Design review of an antibody Fv against a winged helix-turn-helix protein

The surface covered on the target, a winged helix-turn-helix domain-containing protein from Deinococcus malanensis, centred on a helix bearing aromatic and small side chains. Around it lay a pair of strands, loops rich in glycine and threonine, and the end of the chain.

Target sequence: MPVPTYDELLEPTVHALQDLGGQATNTEIEQRVIERLSLSEDVVREPHGTTGQTSLAYRLAWARTYLKTSGYLQRVSTGVWQLTPEGLQATTVDPAQVKQMVRN

Starting Fv: VH: QVQLQQSGAELMKPGASVKISCKATGYTFTDYYMEWVKQRPGHGLEWIGEIEPFGGYIHYNEKFKGKATFTADKSSNTAYMQLSSLTSEDSAVYYCARFDFEDITGIDYWGQGTSVTVSS VL: DIKMTQSPSSMYASLGERVTITCKASQDVDRFLNWFQQKPGKSPKTLIYRSNKLKDGVPSRFSGSGSGQDYSLTISSLEYEDMGIYYCLQIFPRPLTFGSGTKLEIK

This is the structural model for those sequences.
């Protein structure tokens, strides 16, 4: 099973934050997404090239950036994220709509 | 006002190492990536790599792996790049630059540059 | 790595002239593109981010456009202070890659 793409991580990221009470750190979000998607150890440890960063961590960072730009979450402080009112109430997150909003 | 203040010019002998500093002011240092860029006459601009001060992640351009080493000191808001085993090919102006990943802005502020000259 | 091809490599233009500089990526960069200016003897200064968004403090005569693989920077009315070298930069994926630059000379 390959590492999820950042558009596949959009909805799980919102749901992870919902599970965590609407505010969480990068690490807490990552761990909760791993749990929600039942990601294997191989997927979680896959490196992003030769950088020392995992592919999952890299793609989650892009997912958070897309969700921020599209209005689902906002940054509270360094590495700490909070759902917006729209993010708190979202049941689904459409990747095509998110990407369209970011690209505009 | 965002400022990136780099250390001064360096005249170096072949085989030596040099460490360039980049002190950040006017923003929260740990909120942004720091990029390092090399500029030589006739070669344009080359991305050396980046460091994320908050998480400590580092990405080197493969071309510079083993040549450049990045560190960051969060207590002084200063990023560092060390260049090892200097040759004349390393003579260049080196820039630090702030990268805004979270707003997808890219490089938004540049340091003033540090000239490194390696005598042959 | 994504190759960024700028055109022209240099150009000569008169004060008040409309100037357009182009940048072609070897693959779709999805508007994740900066434009920046480097005046002689100075450090670079970012003008445009996300292909068409003007950075605060940059004169409104600068604008950017494009999508996919093809991007441009326009100066609506050239001023003397606009002399220098202009670069594009793609910012996703890694490694970051720069255009080769366009030298803009006045007169």
């Amino acid at each position: 099973m390959p590492v999820p793409t950042y558009d596949e991580l959009l909805e799980p990221t919102v749901h992870a934050l919902q599970d965590l009470g609407g505010q969480a750190t990068n690490t807490e979000i990552e761990q909760r997404v791993i749990e929600r998607l039942s990601l294997s150890e191989d997927v979680v440890r896959e490196p992003h090239g030769t950088t020392g960063q995992t592919s999952l961590a890299y793609r989650l960072a892009w997912a958070r950036t897309y969700l921020k730009t599209s209005g689902y979450l906002q940054r509270v402080s360094t590495g700490v994220w909070q759902l917006t009112p729209e993010g708190l109430q979202a049941t689904t997150v459409d990747p095509a709509q998110v990407k369209q909003m970011v690209r505009n | 006002q965002v400022q990136l203040q780099q250390s001064g010019a360096e005249l170096m002998k072949p085989g030596a190492s040099v460490k360039i500093s980049c002190k950040a002011t006017g923003y929260t240092f740990t909120d942004y990536y720091m990029e390092w860029v090399k500029q030589r006459p006739g070669h344009g601009l080359e991305w050396i790599g980046e460091i994320e001060p908050f998480g400590g992640y580092i990405h080197y351009n493969e071309k510079f792996k083993g040549k450049a080493t990045f560190t960051a000191d969060k207590s002084s808001n200063t990023a560092y790049m060390q260049l090892s085993s200097l040759t004349s090919e390393d003579s260049a102006v080196y820039y630090c630059a702030r990268f805004d990943f979270e707003d997808i802005t890219g490089i938004d502020y540049w340091g003033q540059g540090t000239s490194v000259t390696v005598s042959s | 790595d994504i190759k960024m091809t700028q055109s022209p490599s240099s150009m000569y233009a008169s004060l008040g002239e409309r100037v357009t500089i182009t940048c072609k990526a070897s693959q779709d960069v999805d508007r994740f593109l900066n434009w920046f200016q480097q005046k002689p003897g100075k450090s670079p200064k970012t003008l445009i981010y996300r292909s068409n968004k003007l950075k605060d403090g940059v004169p409104s005569r600068f604008s950017g456009s494009g999508s996919g693989q093809d991007y441009s920077l326009t100066i609506s009315s050239l001023e003397y202070e606009d002399m220098g070298i202009y670069y594009c930069l793609q910012i996703f994926p890694r490694p970051l890659t720069f255009g080769s630059g366009t030298k803009l000379e006045i007169k």

All structures and binding outcomes here were computed, and none was measured. Numbering runs sequentially along each chain, without an antibody scheme. Each mutant was made from, and compared with, the working design, meaning the best design up to that point.

Mutant 1 changed heavy-chain Asp103 to Glu and Ile104 to Thr in CDR-H3, and light-chain Arg31 to Pro in CDR-L1. It was expected to bind less tightly than the starting design. The changes lengthened an acid, made a hydrophobic position polar and restricted a loop backbone. Neither this mutant nor the starting design could be placed reliably on the target, so contacts offered no explanation.

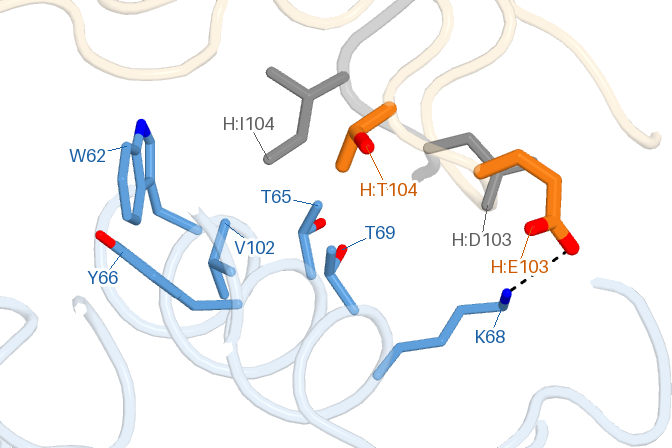
Heavy-chain Asp103 to Glu and Ile104 to Thr, old side chains gray and new ones orange, with target Trp62, Thr65, Tyr66 and Lys68 in blue. Here and below, any dashes link polar atoms that lie close in one sampled model; the text counts only contacts that most of the models share.

Mutant 2, heavy-chain Tyr33 to Leu in CDR-H1 and Phe101 to Gln in CDR-H3, was a poorer predicted binder than the starting design. Two aromatic rings were removed, but the pose stayed uncertain and no lost contact could be identified.

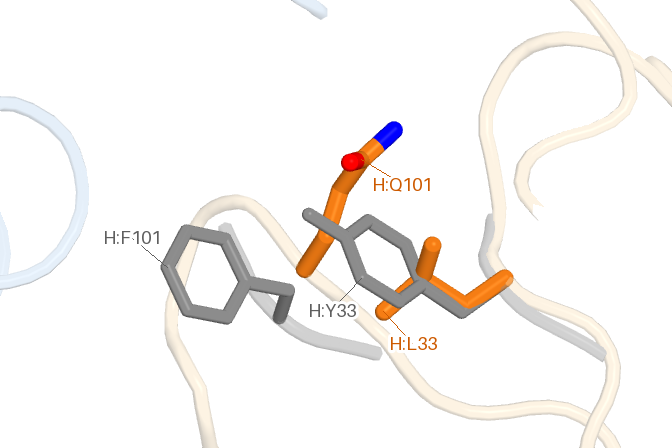
Heavy-chain Tyr33 to Leu and Phe101 to Gln, with the old binder laid onto the new pose and no target residue near enough to draw.

In mutant 3, heavy-chain Tyr57 to Phe in CDR-H2, Asp103 to Leu and Ile104 to Val reduced predicted binding. They removed a hydroxyl, a negative charge and some aliphatic bulk, again without yielding a pose firm enough to interpret.

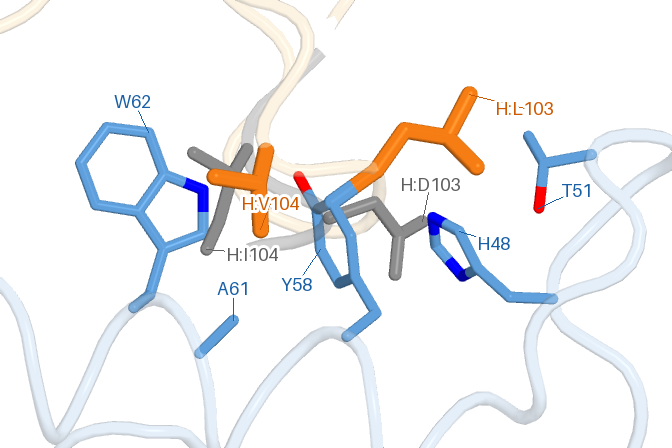
Heavy-chain Asp103 to Leu and Ile104 to Val near target Tyr58, Ala61 and Trp62, with the old binder laid onto the new pose.

Mutant 4 combined heavy-chain Thr30 to Lys in CDR-H1, Tyr57 to Leu and Phe101 to Gly, and was computed to be unfavorable. It added a positive charge and gave up two rings, but its placement remained unresolved. The starting sequence stayed the working design.

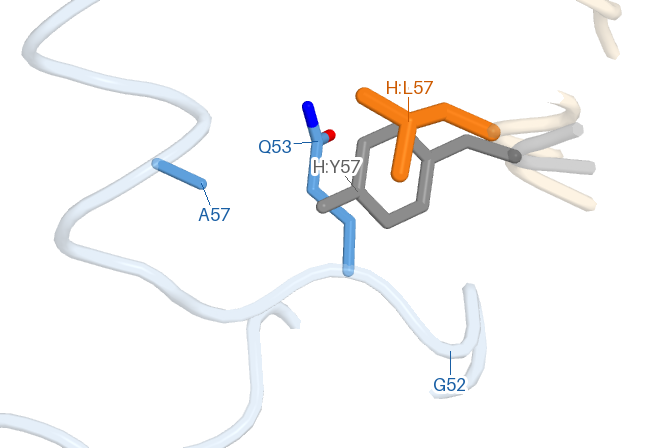
Heavy-chain Tyr57 to Leu near target Gly52, Gln53 and Ala57.

Mutant 5 changed heavy-chain Glu102 to Asp in CDR-H3, light-chain Arg31 to Met, and light-chain Asn52 to Lys in CDR-L2. It was expected to bind far more tightly, and a credible pose emerged. Heavy-chain Asp102 formed a salt bridge with target Arg75 and lay against target Lys68 and Trp81. Light-chain Met31 rested on target Arg103, while light-chain Lys52 hydrogen-bonded to that arginine's backbone and touched target Asn104.

A short acid plausibly suited the basic patch, and methionine could lie along target Arg103 without the repulsion another arginine might meet. No single change could be credited, and all three entered the working design.

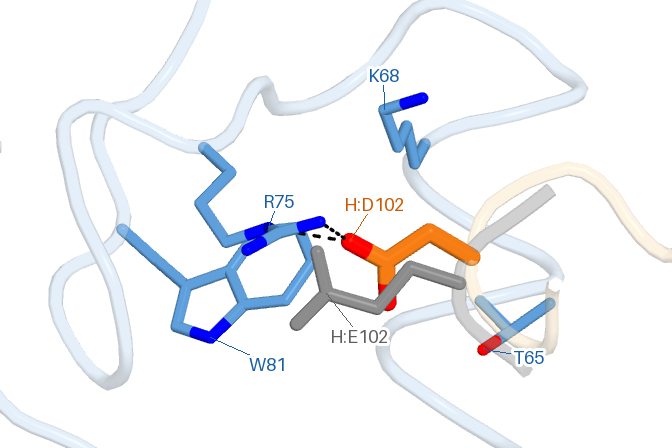
Heavy-chain Glu102 to Asp among target Thr65, Lys68, Arg75 and Trp81.

Relative to this new working design, mutant 6, heavy-chain Asp102 to Trp with light-chain Met31 to Gly, was a far poorer predicted binder. The pose became uncertain again. A bulky, neutral tryptophan could not replace the salt bridge to target Arg75, and glycine left no side chain to meet target Arg103. Either loss may have mattered.

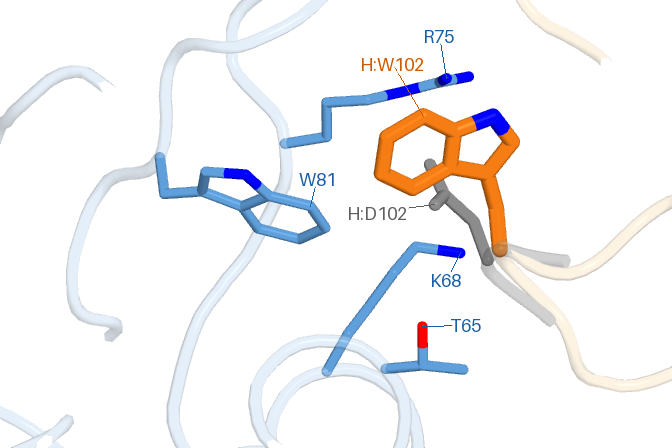
Heavy-chain Asp102 to Trp among target Thr65, Lys68, Arg75 and Trp81.

In mutant 7, heavy-chain Phe54 to Tyr in CDR-H2, heavy-chain Asp102 to Glu and light-chain Lys52 to Asn sharply reduced modelled binding. No reliable pose remained. The phenylalanine had covered target Thr78 and Gly79, and the other two changes restored starting residues. Keeping light-chain Met31 and a negative charge at heavy-chain 102 was apparently not enough here.

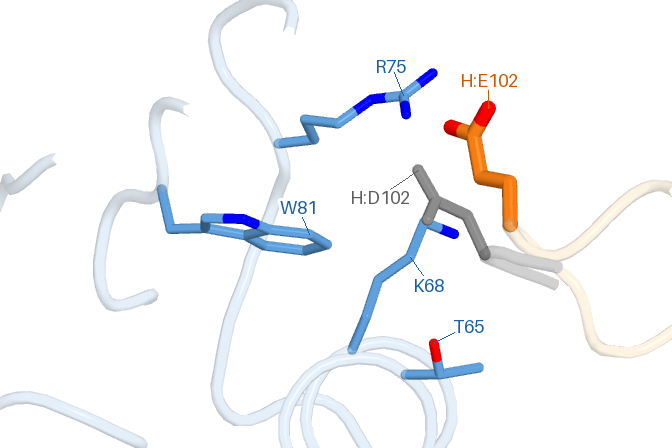
Heavy-chain Asp102 to Glu beside target Thr65, Lys68, Arg75 and Trp81.

Mutant 8, heavy-chain Ile58 to Leu in CDR-H2 and Phe101 to Trp, was predicted to be strongly unfavorable and lacked a settled pose. The phenylalanine had fitted against target Ala61, Trp62 and Thr65, with its backbone hydrogen-bonded to that threonine, and a larger ring may have crowded this helical surface. The isoleucine had made a backbone-to-backbone hydrogen bond with target Thr51. Leucine could in principle keep that bond, though its different branching might shift the backbone.

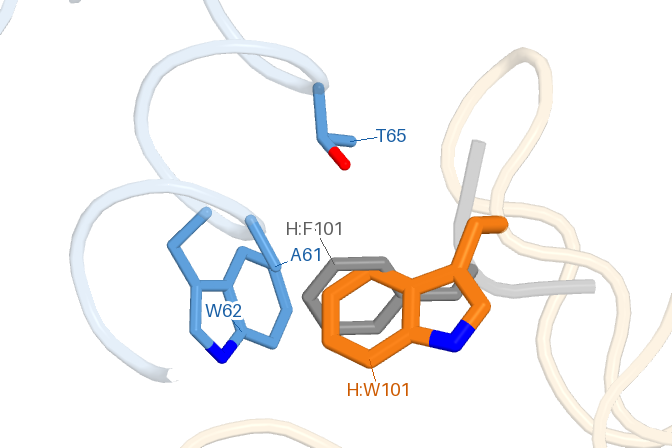
Heavy-chain Phe101 to Trp beside target Ala61, Trp62 and Thr65.

Mutant 9 carried heavy-chain Phe54 to Gly, heavy-chain Asp102 to Glu and light-chain Met31 to Arg, and was expected to bind far less tightly than the working design. It removed the ring over target Thr78 and Gly79, lengthened the acid that had met target Arg75, and returned a positive charge to the position facing target Arg103. Lost packing and repulsion were plausible causes, but the pose was too uncertain to confirm them.

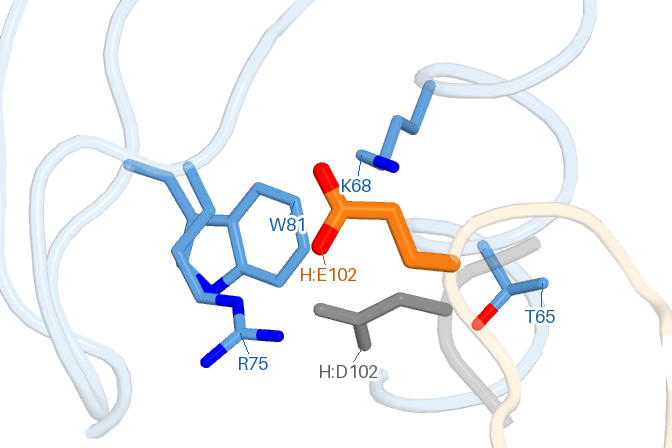
Heavy-chain Asp102 to Glu near target Lys68, Arg75 and Trp81, with the mutant laid onto the earlier design's pose.

Heavy-chain Tyr57 to Phe, heavy-chain Ile104 to Asp and light-chain Lys52 to Ser made mutant 10 a much poorer predicted binder, with no dependable placement. The tyrosine had lain on target Gly52 and Gln53, and the isoleucine on target Thr65. Burying a charge in the isoleucine's place may have been costly, and serine probably lacked lysine's reach to the backbone of target Arg103.

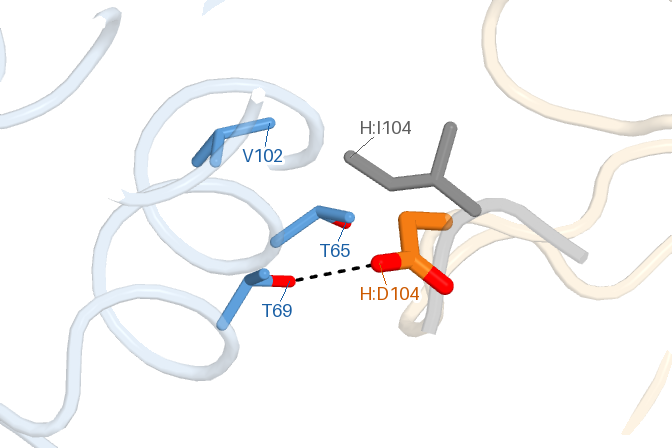
Heavy-chain Ile104 to Asp near target Thr65, Thr69 and Val102.

In mutant 11, heavy-chain Phe54 to Tyr and Tyr57 to Trp reduced predicted binding, although a defined pose survived. Heavy-chain Tyr54 still covered target Thr78 and Gly79, while heavy-chain Trp57 kept target Gln53 but lost Gly52. Farther away, heavy-chain Asp102 lost touch with target Trp81. Larger side chains in CDR-H2 may thus have altered how CDR-H3 sat.

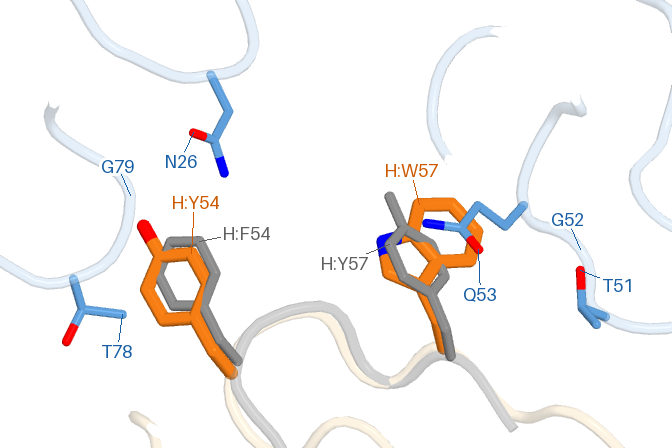
Heavy-chain Phe54 to Tyr and Tyr57 to Trp near target Gly52, Gln53, Thr78 and Gly79.

Mutant 12, heavy-chain Ile104 to Asn with light-chain Asp30 to Thr in CDR-L1, was computed to be highly unfavorable and could not be placed with confidence. The aspartate had formed a salt bridge with target Arg103, which neutral threonine could not supply. A polar amide also replaced the hydrocarbon that had met target Thr65, so two separate contacts may have suffered.

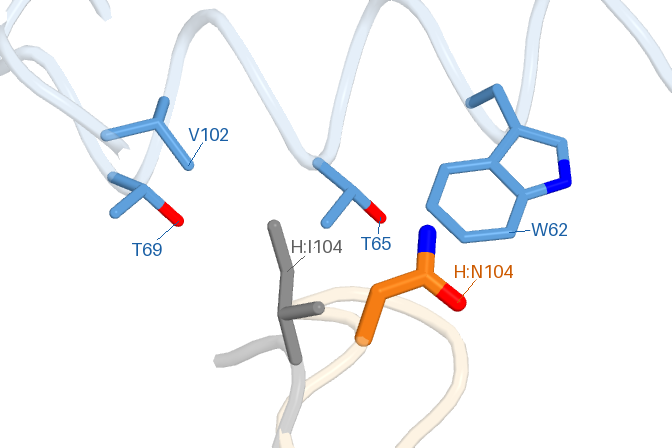
Heavy-chain Ile104 to Asn near target Trp62, Thr65, Thr69 and Val102, with the mutant laid onto the earlier design's pose.

Mutant 13, heavy-chain Phe54 to Leu and Asp102 to Glu, was expected to bind less tightly than the working design. The glutamate formed salt bridges with both target Lys68 and Arg75 and still touched target Trp81. Heavy-chain His59 also gained contact with target Gly49, and the backbone of heavy-chain Tyr60 hydrogen-bonded to target Thr50. However, the leucine reached target Thr78 without Gly79, and heavy-chain Thr30 lost its hydrogen bond to target Thr78. The looser fit on that loop may have outweighed the extra salt bridge.

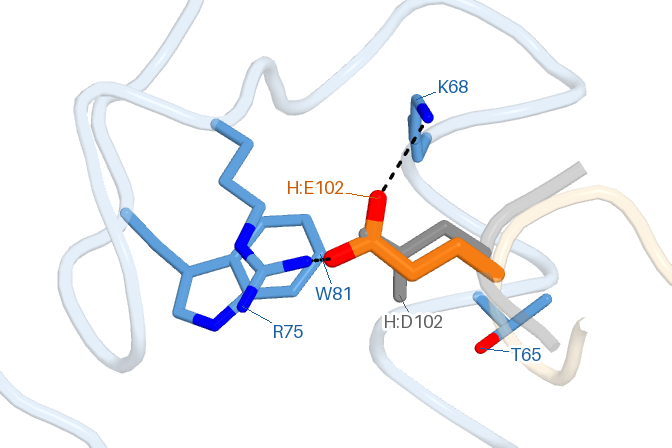
Heavy-chain Asp102 to Glu among target Thr65, Lys68, Arg75 and Trp81.

Heavy-chain Phe101 to Trp and Ile104 to Leu, with light-chain Phe92 to Leu in CDR-L3, made mutant 14 a far poorer modelled binder without a clear pose. All three original residues had touched the same target helix, the light-chain ring at target Trp62. Every replacement was still hydrophobic, which suggested that shape mattered on this surface as well.

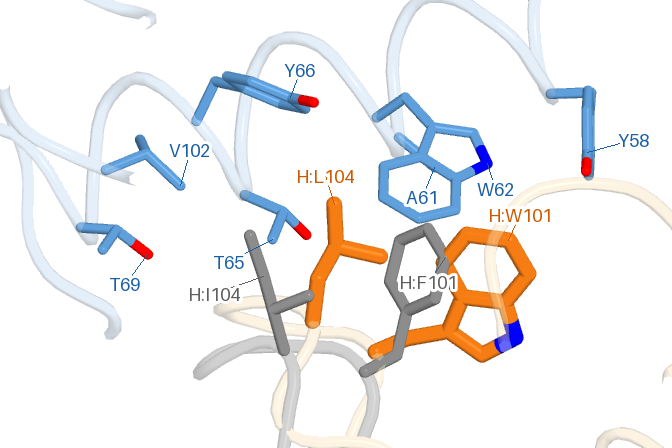
Heavy-chain Phe101 to Trp and Ile104 to Leu near target Ala61, Trp62, Thr65 and Tyr66, with the mutant laid onto the earlier design's pose.

In mutant 15, heavy-chain Thr105 to Ile in CDR-H3 and light-chain Arg94 to Lys in CDR-L3 greatly boosted predicted binding. Neither new side chain touched the target consistently. Nor had the threonine, and the arginine had only grazed target Tyr58. The gains appeared elsewhere: heavy-chain Thr30 settled against target Thr78, the backbone of heavy-chain Asp102 hydrogen-bonded to target Thr69, and light-chain Met31 reached target Tyr66.

Contacts at the changed positions did not explain the result, though an indirect effect on loop shape was possible. Both changes joined the working design.

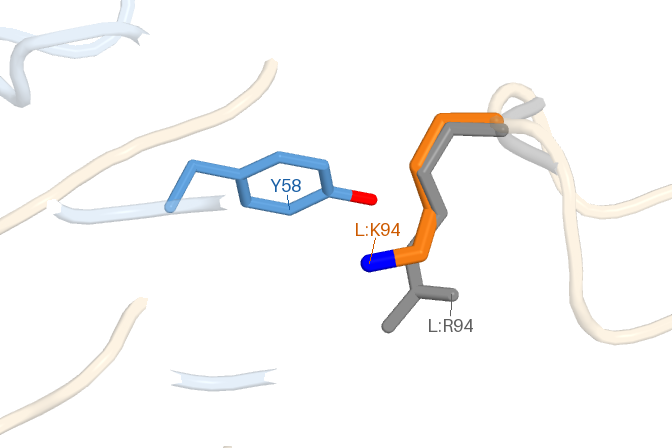
Light-chain Arg94 to Lys near target Tyr58.

Mutant 16, heavy-chain Ile104 to Tyr with light-chain Asp30 to Glu, was predicted to be strongly unfavorable against this updated design, and its pose was unreliable. The isoleucine had by then been resting on both target Thr65 and Tyr66, where a large ring may not have fitted. Glutamate kept the charge that had paired with target Arg103, but its extra length may have upset the geometry.

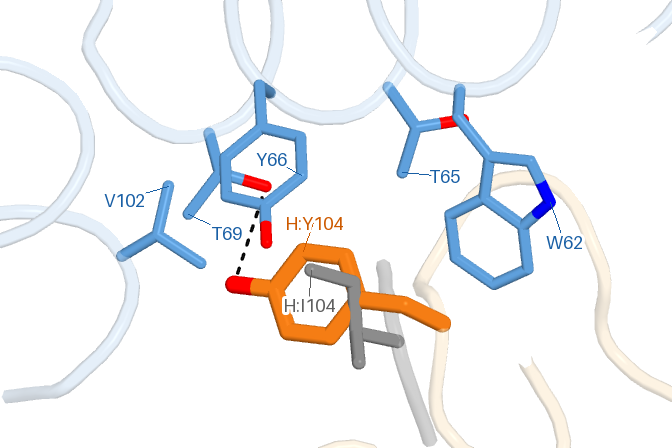
Heavy-chain Ile104 to Tyr near target Trp62, Thr65, Tyr66, Thr69 and Val102.

Mutant 17 repeated heavy-chain Ile104 to Tyr and light-chain Asp30 to Glu, adding light-chain Lys55 to Glu in CDR-L2. It was expected to bind far less tightly than the working design. The lysine had made no lasting target contact, and reversing its charge did not restore a credible pose.

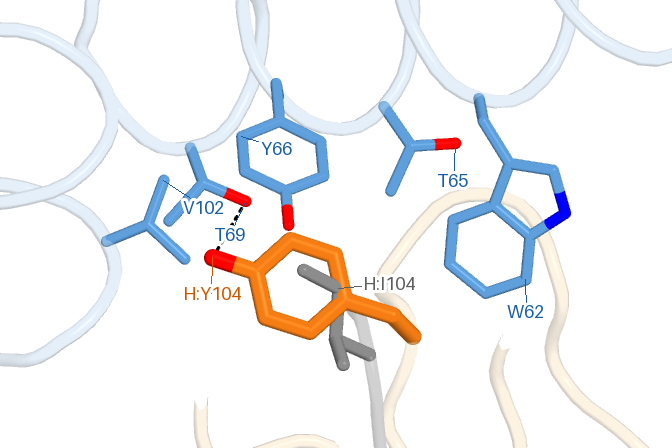
Heavy-chain Ile104 to Tyr beside target Trp62, Thr65, Tyr66, Thr69 and Val102.

The best design overall was mutant 15, carrying heavy-chain Glu102 to Asp and Thr105 to Ile, and light-chain Arg31 to Met, Asn52 to Lys and Arg94 to Lys. It was predicted to bind far better than the start, with moderate confidence in its interface.

Final Fv: VH: QVQLQQSGAELMKPGASVKISCKATGYTFTDYYMEWVKQRPGHGLEWIGEIEPFGGYIHYNEKFKGKATFTADKSSNTAYMQLSSLTSEDSAVYYCARFDFDDIIGIDYWGQGTSVTVSS VL: DIKMTQSPSSMYASLGERVTITCKASQDVDMFLNWFQQKPGKSPKTLIYRSKKLKDGVPSRFSGSGSGQDYSLTISSLEYEDMGIYYCLQIFPKPLTFGSGTKLEIK

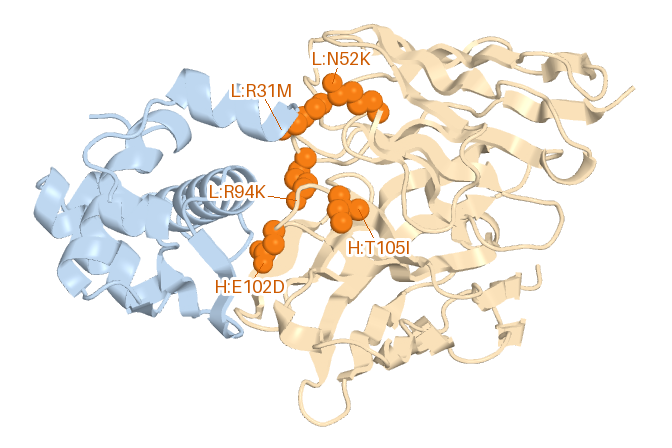
The whole final complex, with the target pale blue, the binder pale orange and side chains that differ from the start as orange spheres.

The predictions favored a binder that met the target's basic residues with short acids and its helix with closely fitting hydrophobic side chains. Heavy-chain Asp31 and Asp102 paired with target Arg75, heavy-chain Asp103 with target Lys68, and light-chain Asp30 with target Arg103. Heavy-chain Phe101 and Ile104 and light-chain Met31, Phe32 and Phe92 covered the helix around target Trp62, Thr65 and Tyr66.

At the edges, heavy-chain Thr30 and Phe54 held the loop at target Thr78, and heavy-chain Tyr57, Ile58 and His59 held target Thr51 through Gln53. Light-chain Arg50 and Lys53 hydrogen-bonded to the backbone near the target's end, where light-chain Lys52 no longer featured among the contacts. Heavy-chain Ile105 and light-chain Lys94 were favored as a pair despite making no steady contact.

The predictions argued against enlarging heavy-chain Phe101 or Asp102, replacing heavy-chain Phe54, Tyr57 or Ile104, altering light-chain Asp30, or returning arginine to light-chain 31. Because every mutant combined changes, these preferences were inferred from combinations. Together they favored keeping side-chain size and shape as well as charge and hydrophobicity.